Design review of a minibinder against a Flavobacterium PrcB family protein

The starting design was an 87-residue minibinder that laid its second and fourth helices across a surface made mostly of loops. Its target was a protease complex subunit PrcB family protein from Flavobacterium. All structures here were predicted, and every effect reflects a computed score for the interface rather than a measurement.

Target sequence: MKQIILFLSLALTFASCSNDNDDGSNIAFTTIYQRDNYGASPGTIPKSNLVITNQTDWNTLLEKLNIITQALYTTPDTNVDFSKYQVIAVFDEVRNSGGYSIDITKITQSNNEITVKVEQLKKGNLTSVITQPFHIVKIAKSNKTVVFK

Starting design: SPLTPEEVREKVDAILNSPEFPEDVIQFLAYQAYYGDVEGFKATLELLPELEEFVENSDFSEKQKKALKKNYEIFRKWFEKKIKEAQ

This is the structural model for those sequences.
Amino acid sequence: MKQIILFLSLALTFASCSNDNDDGSNIAFTTIYQRDNYGASPGTIPKSNLVITNQTDWNTLLEKLNIITQALYTTPDTNVDFSKYQVIAVFDEVRNSGGYSIDITKITQSNNEITVKVEQLKKGNLTSVITQPFHIVKIAKSNKTVVFK
Amino acid sequence: SPLTPEEVREKVDAILNSPEFPEDVIQFLAYQAYYGDVEGFKATLELLPELEEFVENSDFSEKQKKALKKNYEIFRKWFEKKIKEAQ
């Protein structure tokens, strides 16, 4: 009876259409690029959660990002085969100090949804600089709706 | 808080005396965009040619110089827009 109660609790949570399906089916993801965007230009990349499924949209994001980052940083390998993959990108708000992050920490799937868990693991430091944290990953292509938590 | 035009000049002078840090230029322009006022924008626009010349005469890579020039154009257009909106 005690284990049956536990299964009922899990079944009710699952049946409630919660996006937090308790370690559901984990989706592997590969980080393409993660850092703070040092000196963020106004109006170039707003705080946003993006799903990129084609080369044109990917090139547009990379062009905006390359304007900001190429002055300061080595860019990573950004090749993506959109017949096999899609890109998930999260951009934080502009910060007035460094040492912030925005982090995709878990991606799970259910029958109808892919759930992207977004956290801010680094909480800032005492520097006086303008930054904008971001995290960009790729996952296997899917027709499922992507939601961010 | 906004920098006065005099403080803008002082910041640019400090940057011009630090030739190894493109980060200082980028941070100055970002600060002006997020915390400046119209008088600060005007002062910044007047000094952009000095910052551009500083970058051009630097030993930065051609890739870095090209990216910084594009970055300046984004800020120039944005400051011009904000000044026009205040008229």
């Amino acid at each position: 009876m005690k284990q049956i109660i536990l299964f009922l609790s899990l079944a009710l949570t699952f049946a409630s259409c919660s996006n937090d399906n308790d370690d559901g089916s984990n989706i592997a993801f590969t980080t393409i690029y993660q850092r703070d965007n040092y000196g963020a230009s106004p109006g170039t990349i707003p705080k946003s959660n993006l799903v990129i499924t084609n080369q044109t949209d990917w090139n547009t994001l990379l062009e905006k990002l390359n304007i900001i980052t190429q002055a300061l940083y080595t860019t990573p390998d950004t090749n993506v085969d959109f017949s096999k993959y899609q890109v998930i990108a999260v951009f934080d708000e502009v910060r007035n100090s460094g040492g912030y992050s925005i982090d995709i920490t878990k991606i799970t799937q259910s029958n109808n949804e892919i759930t992207v868990k977004v956290e801010q693991l680094k909480k800032g430091n005492l520097t006086s600089v303008i930054t904008q944290p971001f995290h960009i990953v790729k996952i296997a292509k899917s027709n499922k709706t992507v939601v961010f938590k | 808080s906004p920098l006065t035009p005099e403080e803008v000049r002082e910041k640019v002078d400090a940057i011009l005396n630090s030739p190894e840090f493109p980060e200082d230029v980028i941070q100055f322009l970002a600060y002006q965009a997020y915390y400046g006022d119209v008088e600060g924008f005007k002062a910044t626009l007047e000094l952009l040619p000095e910052l551009e010349e500083f970058v051009e005469n630097s030993d930065f890579s051609e890739k870095q110089k090209k990216a910084l020039k594009k970055n300046y154009e984004i800020f120039r257009k944005w400051f011009e827009k904000k000044i026009k909106e205040a008229q």

On binder helix 2, Pro22, Glu23 and Ile26 gathered around target Leu72, while Gln27 lay against target Tyr38, Val129 and Ile130 and hydrogen-bonded to the Ile130 backbone. Further along, binder Ala30, Ala33, Tyr34 and Tyr35 covered a patch formed by target Gly39, Pro42, Val94, Asn96 and Ile130. Helix 4 ran past target Ile67, Gln70 and Ala71, and its Asn71, Phe75 and Trp78 met the target loop carrying Ser41 and Pro42. Each trial made one mutation in the baseline, meaning the best design up to that point.

Trial 1 made Tyr35→Gln in helix 2, and the variant scored far below the starting design. The tyrosine had rested on target Asn96 and Ile130, and without it the binder could not be placed reliably. In this background, the ring may have supplied packing that the interface could not spare.

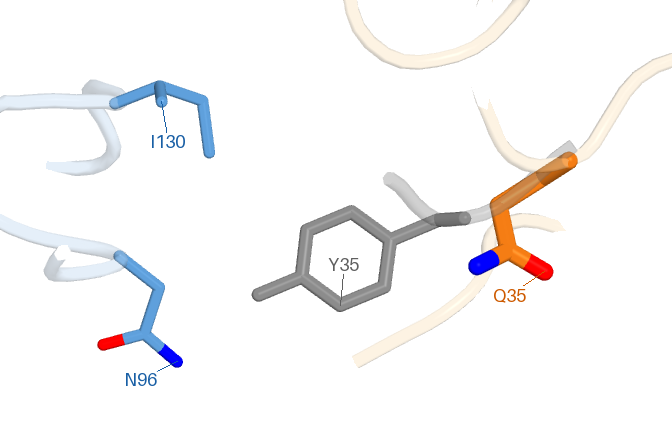
Tyr35→Gln overlaid on the baseline pose, with the old side chain gray, the new one orange, and target Asn96 and Ile130 blue. In every panel, a dashed line is a polar contact in that particular model; the description keeps to bonds found in a majority of the models.

In trial 2, Ile74→Ser in helix 4 came out behind in the prediction. The isoleucine had made a hydrophobic contact with target Ile67, which a small polar serine would probably give up. The variant's pose was too uncertain to confirm this.

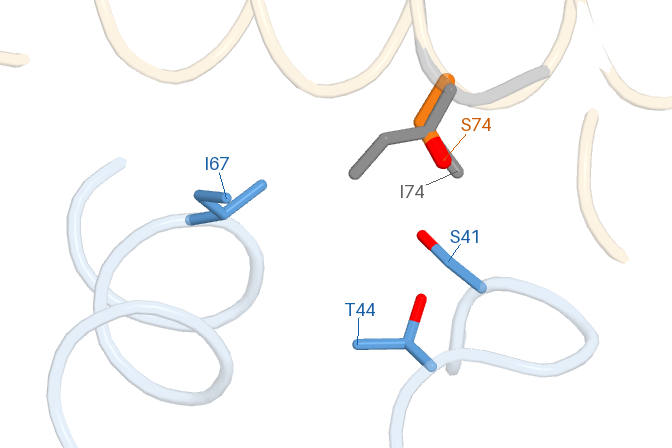
Ile74→Ser overlaid on the baseline pose, near target Ser41, Thr44 and Ile67.

Glu23→Trp, in trial 3, underperformed heavily in silico. The glutamate had sat against target Tyr38 and Leu72 near the start of helix 2. Although such neighbours might seem to suit an aromatic ring, no dependable complex emerged, perhaps because the indole was too bulky for the space.

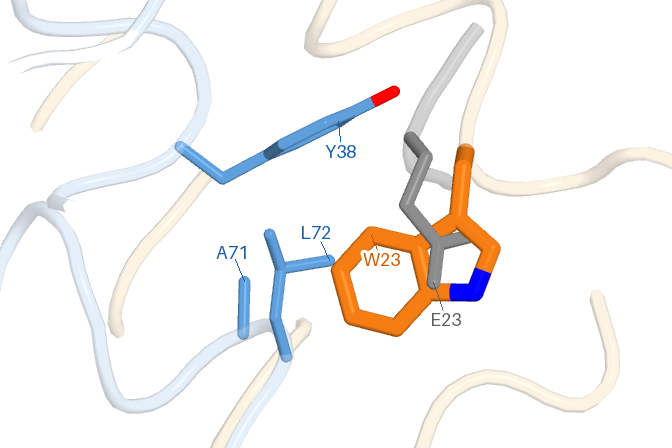
Glu23→Trp on the baseline pose, beside target Tyr38, Ala71 and Leu72.

Trial 4 tested Asn71→Ser in helix 4, which scored about level with the baseline. The asparagine's hydrogen bond to target Ser41 disappeared, the serine only grazed target Ile68, and binder Ala67 lost touch with target Gln70. That hydrogen bond apparently contributed little in the starting design, which remained the baseline.

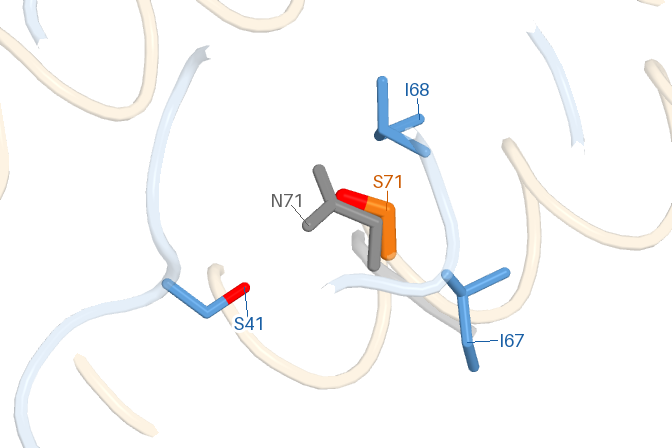
Asn71→Ser with target Ser41, Ile67 and Ile68.

With Ala30→Ser in trial 5, predicted affinity increased sharply. The serine kept the alanine's contacts with target Gly39 and Ile130 and added a hydrogen bond to the backbone of target Ala40. A hydroxyl was probably small enough to fit here while satisfying a polar group on the loop. Nearby, binder Tyr34 gained contact with target Ala40, binder Asn71 bonded to the backbone of target Ile68, and binder Ile26 shifted from target Gly39 to Thr69. Ser30 was carried forward.

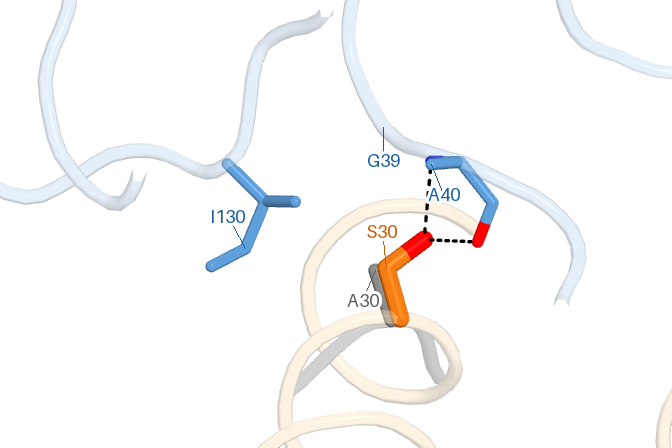
Ala30→Ser with target Gly39, Ala40 and Ile130.

Trial 6 introduced Asn71→Tyr, which was inferior by the score. In the Ser30 baseline, the asparagine hydrogen-bonded to target Ser41 and to the backbone of target Ile67 and Ile68. Tyrosine leaned on both isoleucines but made none of those bonds, and several neighbouring contacts rearranged. The ring's packing seemed a poor exchange for the compact amide's polar network.

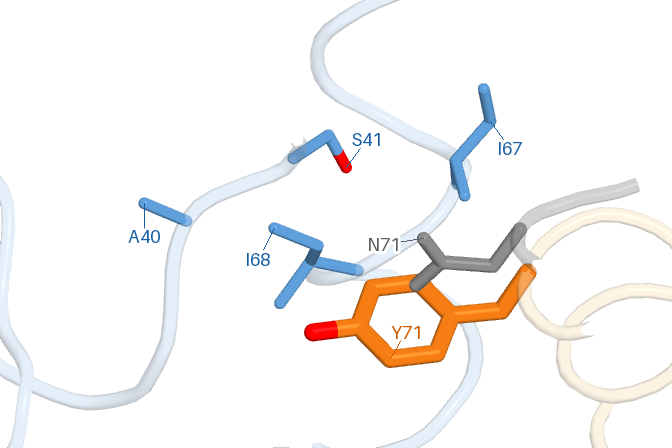
Asn71→Tyr among target Ala40, Ser41, Ile67 and Ile68.

In trial 7, Gln27→Trp came out far behind the baseline. Glutamine had fitted against target Tyr38, Val129 and Ile130 while its amide bonded to the Ile130 backbone. The tryptophan variant had no trustworthy placement, suggesting that a large rigid ring could not reproduce that combination.

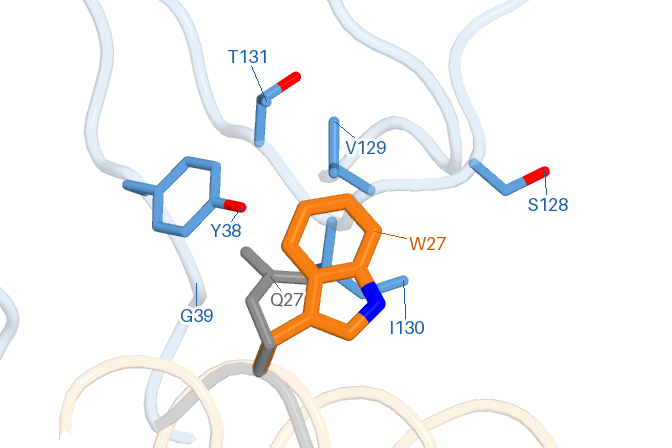
Gln27→Trp overlaid on the baseline pose, with target Tyr38, Gly39 and Ser128 through Thr131.

Phe75→Gly, the mutation in trial 8, caused a large decrease in predicted affinity. The phenylalanine on helix 4 had covered target Ser41 and Pro42, and the binding mode became uncertain without it. Glycine removes that surface and also tends to destabilize helices, so either effect could have contributed.

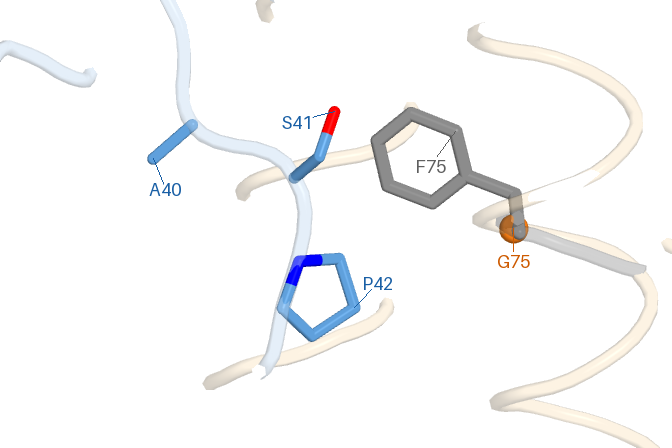
Phe75→Gly on the baseline pose, next to target Ala40, Ser41 and Pro42.

Trial 9 made Gln27→Val and scored far below the baseline, with no reliable pose. Valine is short and branched, and its side chain cannot replace the glutamine's hydrogen bond to target Ile130. Excess bulk was therefore unlikely to be the only hazard at this position.

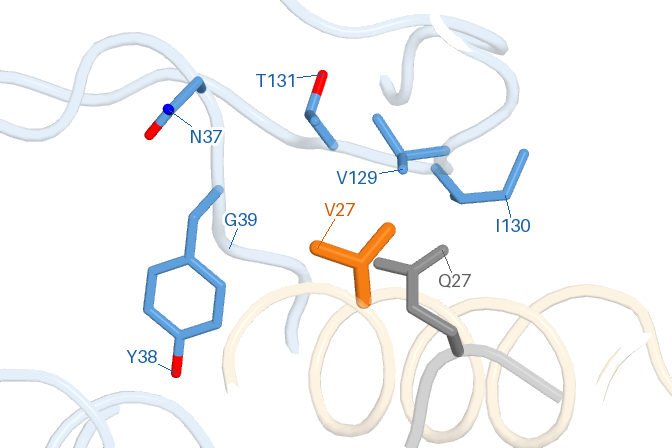
Gln27→Val with target Tyr38, Gly39, Val129 and Ile130.

Gln27→Tyr in trial 10 underperformed by a wide margin in silico, and its contacts could not be assigned with confidence. Tyrosine can form hydrogen bonds, but its hydroxyl sits at the end of a rigid ring, probably out of position for the target backbone that glutamine had reached.

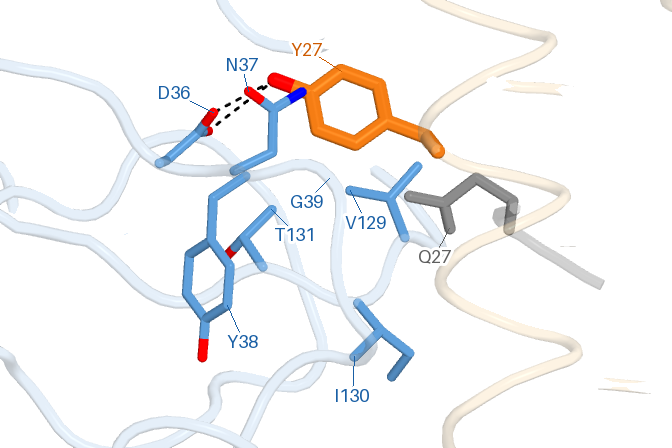
Gln27→Tyr with target Asp36 through Gly39 and Val129 through Thr131.

In trial 11, Tyr34→Val on helix 2 decreased predicted affinity. The tyrosine had spanned target Ala40, Pro42 and Val94, whereas valine reached only Val94. Among other losses, binder Tyr35 came away from target Asn96. The ring's value seemed to lie in bridging two target loops, which a smaller hydrophobic group could not do.

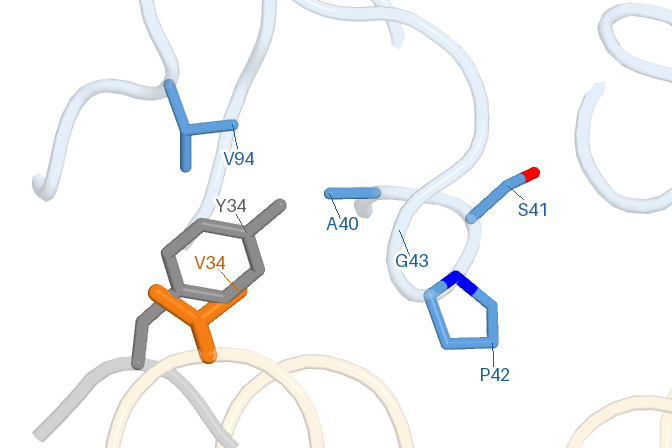
Tyr34→Val beside target Ala40 through Gly43 and Val94.

Trial 12 tested Tyr31→Lys, also on helix 2, and came out ahead in the prediction. The tyrosine had only brushed target Ile130. Lysine lay against that residue and hydrogen-bonded to the backbone of target Ser128, plausibly because its flexible chain could pack while delivering an amine to a carbonyl. Elsewhere, binder Ile26 exchanged target Thr69 for Tyr38, Gly39 and Gln70, while binder Ser30 and Gln64 lost contact with target Gly39 and Leu72, respectively. Lys31 joined Ser30 in the baseline.

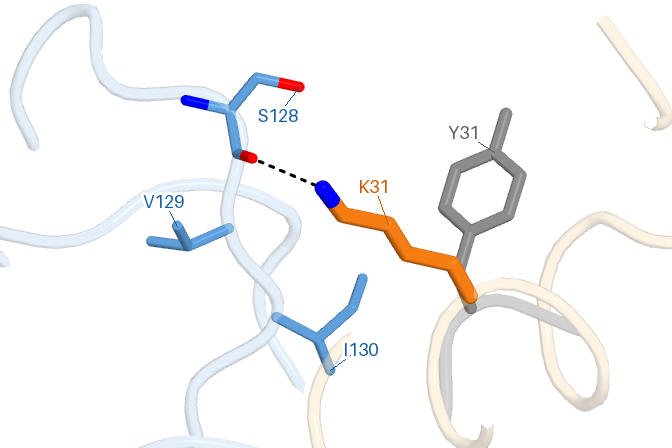
Tyr31→Lys with target Ser128, Val129 and Ile130.

Leu68→Tyr, on helix 4 in trial 13, was far inferior by the score. The leucine had rested against target Gln70, and the variant gave no convincing complex. The larger ring may have crowded that loop or disturbed the packing between the binder's own helices.

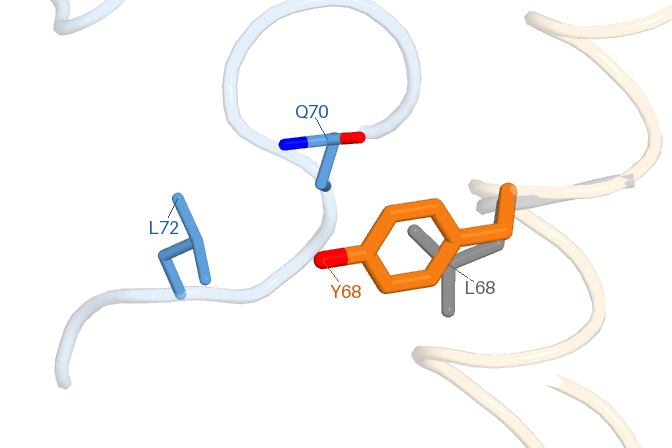
Leu68→Tyr overlaid on the baseline pose, near target Gln70 and Leu72.

Trial 14 made Ile26→Leu in helix 2, which scored below the baseline. Leucine retained target Gly39 and Gln70 but lost Tyr38, and the hydrogen bond from binder Lys63 to target Thr75 also went. Since the two side chains match in size and are similarly hydrophobic, the position of the branch probably mattered.

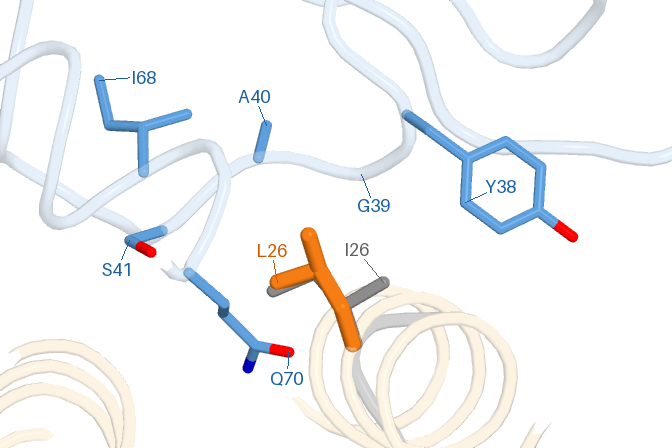
Ile26→Leu among target Tyr38 through Ser41, Ile68 and Gln70.

With Gln27→Asn in trial 15, predicted affinity decreased steeply. Asparagine still touched target Val129 and bonded to the Ile130 backbone, but it no longer packed against Tyr38 or Ile130. Binder Ile26 lost target Tyr38 and Gln70, and helix 4 gained contacts with target Ala71 while losing its bond to Thr75. An amide alone thus appeared insufficient, and glutamine's extra methylene probably allowed bonding and packing together.

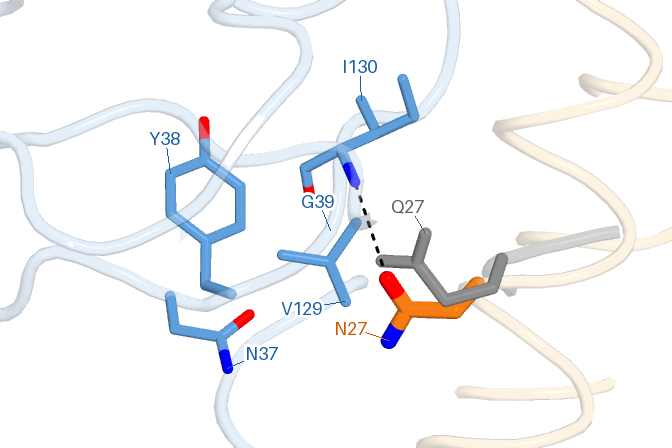
Gln27→Asn with target Asn37, Tyr38, Gly39, Val129 and Ile130.

In trial 16, Gln64→Asn on helix 4 came out far behind in the prediction. The glutamine had hydrogen-bonded to the backbone of target Gln70 and touched target Ala71. A shorter side chain may have been unable to reach, although the variant's placement was too doubtful to show it.

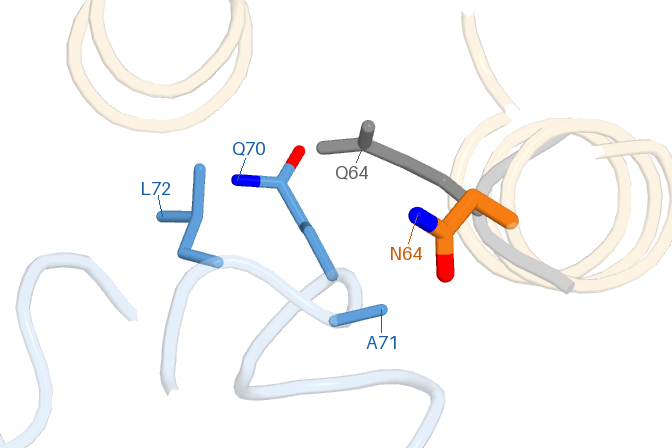
Gln64→Asn on the baseline pose, beside target Gln70, Ala71 and Leu72.

Trial 17 applied Tyr35→Gln to the baseline carrying Ser30 and Lys31, and the variant outperformed it in silico. Glutamine replaced the ring's packing against target Asn96 and Ile130 with a hydrogen bond to Asn96, a natural partner for another amide. The gain came despite a lost salt bridge between binder Lys70 and target Glu63. The same mutation had scored far below the start in trial 1. Possibly Ser30 and Lys31 now secured this region well enough to make the ring dispensable, but their roles in the reversal were not separated. Gln35 was kept.

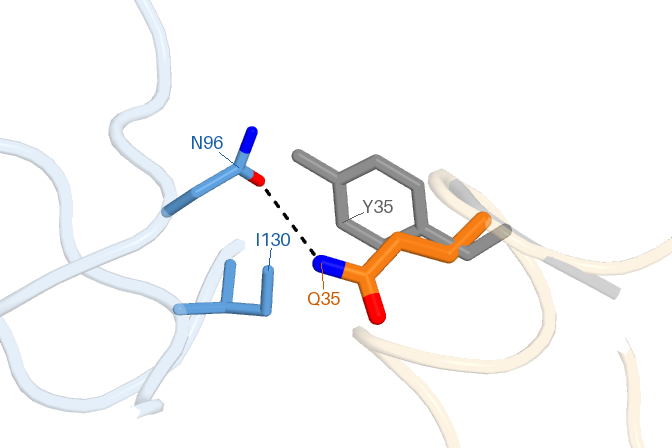
Tyr35→Gln with target Asn96 and Ile130.

Leu68→Gln, in trial 18, scored far below the baseline and left the pose unresolved. Leucine's contact with target Gln70 hardly explained so large an effect. Taken with the tyrosine variant, the result suggested a need for a medium-sized nonpolar side chain here.

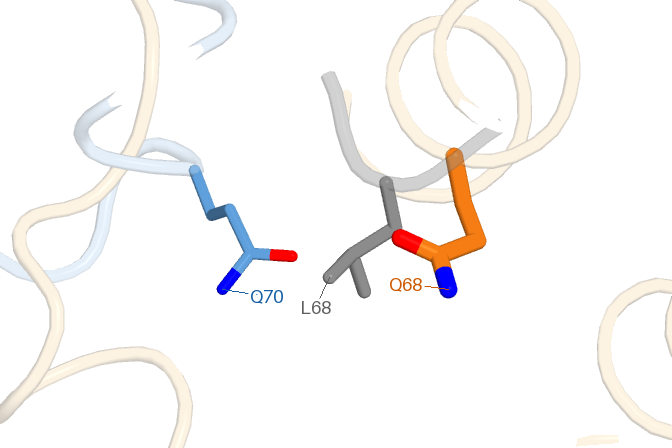
Leu68→Gln overlaid on the baseline pose, next to target Gln70.

The best design overall was that of trial 17, combining Ala30→Ser, Tyr31→Lys and Tyr35→Gln. It scored far above the starting design, and its interface was predicted with confidence.

Final design: SPLTPEEVREKVDAILNSPEFPEDVIQFLSKQAYQGDVEGFKATLELLPELEEFVENSDFSEKQKKALKKNYEIFRKWFEKKIKEAQ

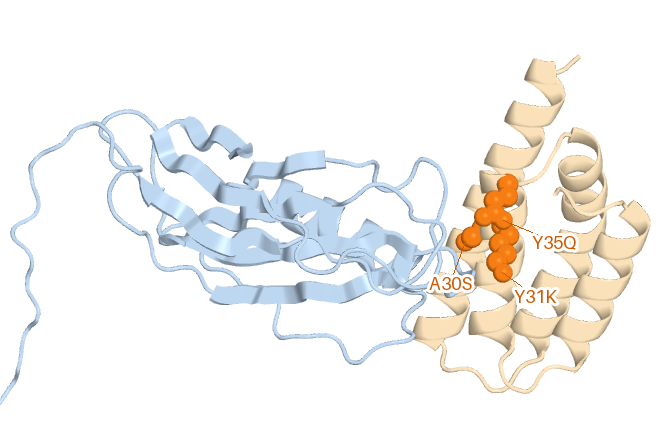
The final complex, with the target pale blue, the binder pale orange, and side chains that differ from the start as orange spheres.

The predictions favored a binder whose helix 2 offered well-placed polar groups to the target's exposed loop backbone. That meant glutamine at binder position 27 for target Ile130, serine at 30 for target Ala40, and lysine at 31 for target Ser128. Position 27 tolerated none of the aromatic, branched or shorter replacements tried. Glutamine at 35, paired with target Asn96, was favored with Ser30 and Lys31 present, whereas tyrosine was strongly preferred without them.

Around those bonds, the predictions favored closely fitted packing, with binder Ile26 against target Tyr38 and Gly39, and the aromatic rings of binder Tyr34 and Phe75 against target Pro42. On helix 4 they preferred glutamine's reach at 64, leucine at 68, a compact polar residue at 71, and isoleucine over serine at 74, though Ile74 was not among the final contacts. They disfavored large rings at binder positions 23, 27, 68 and 71, trimming the rings at 34 and 75, and shortening the glutamines at 27 and 64 by even one carbon.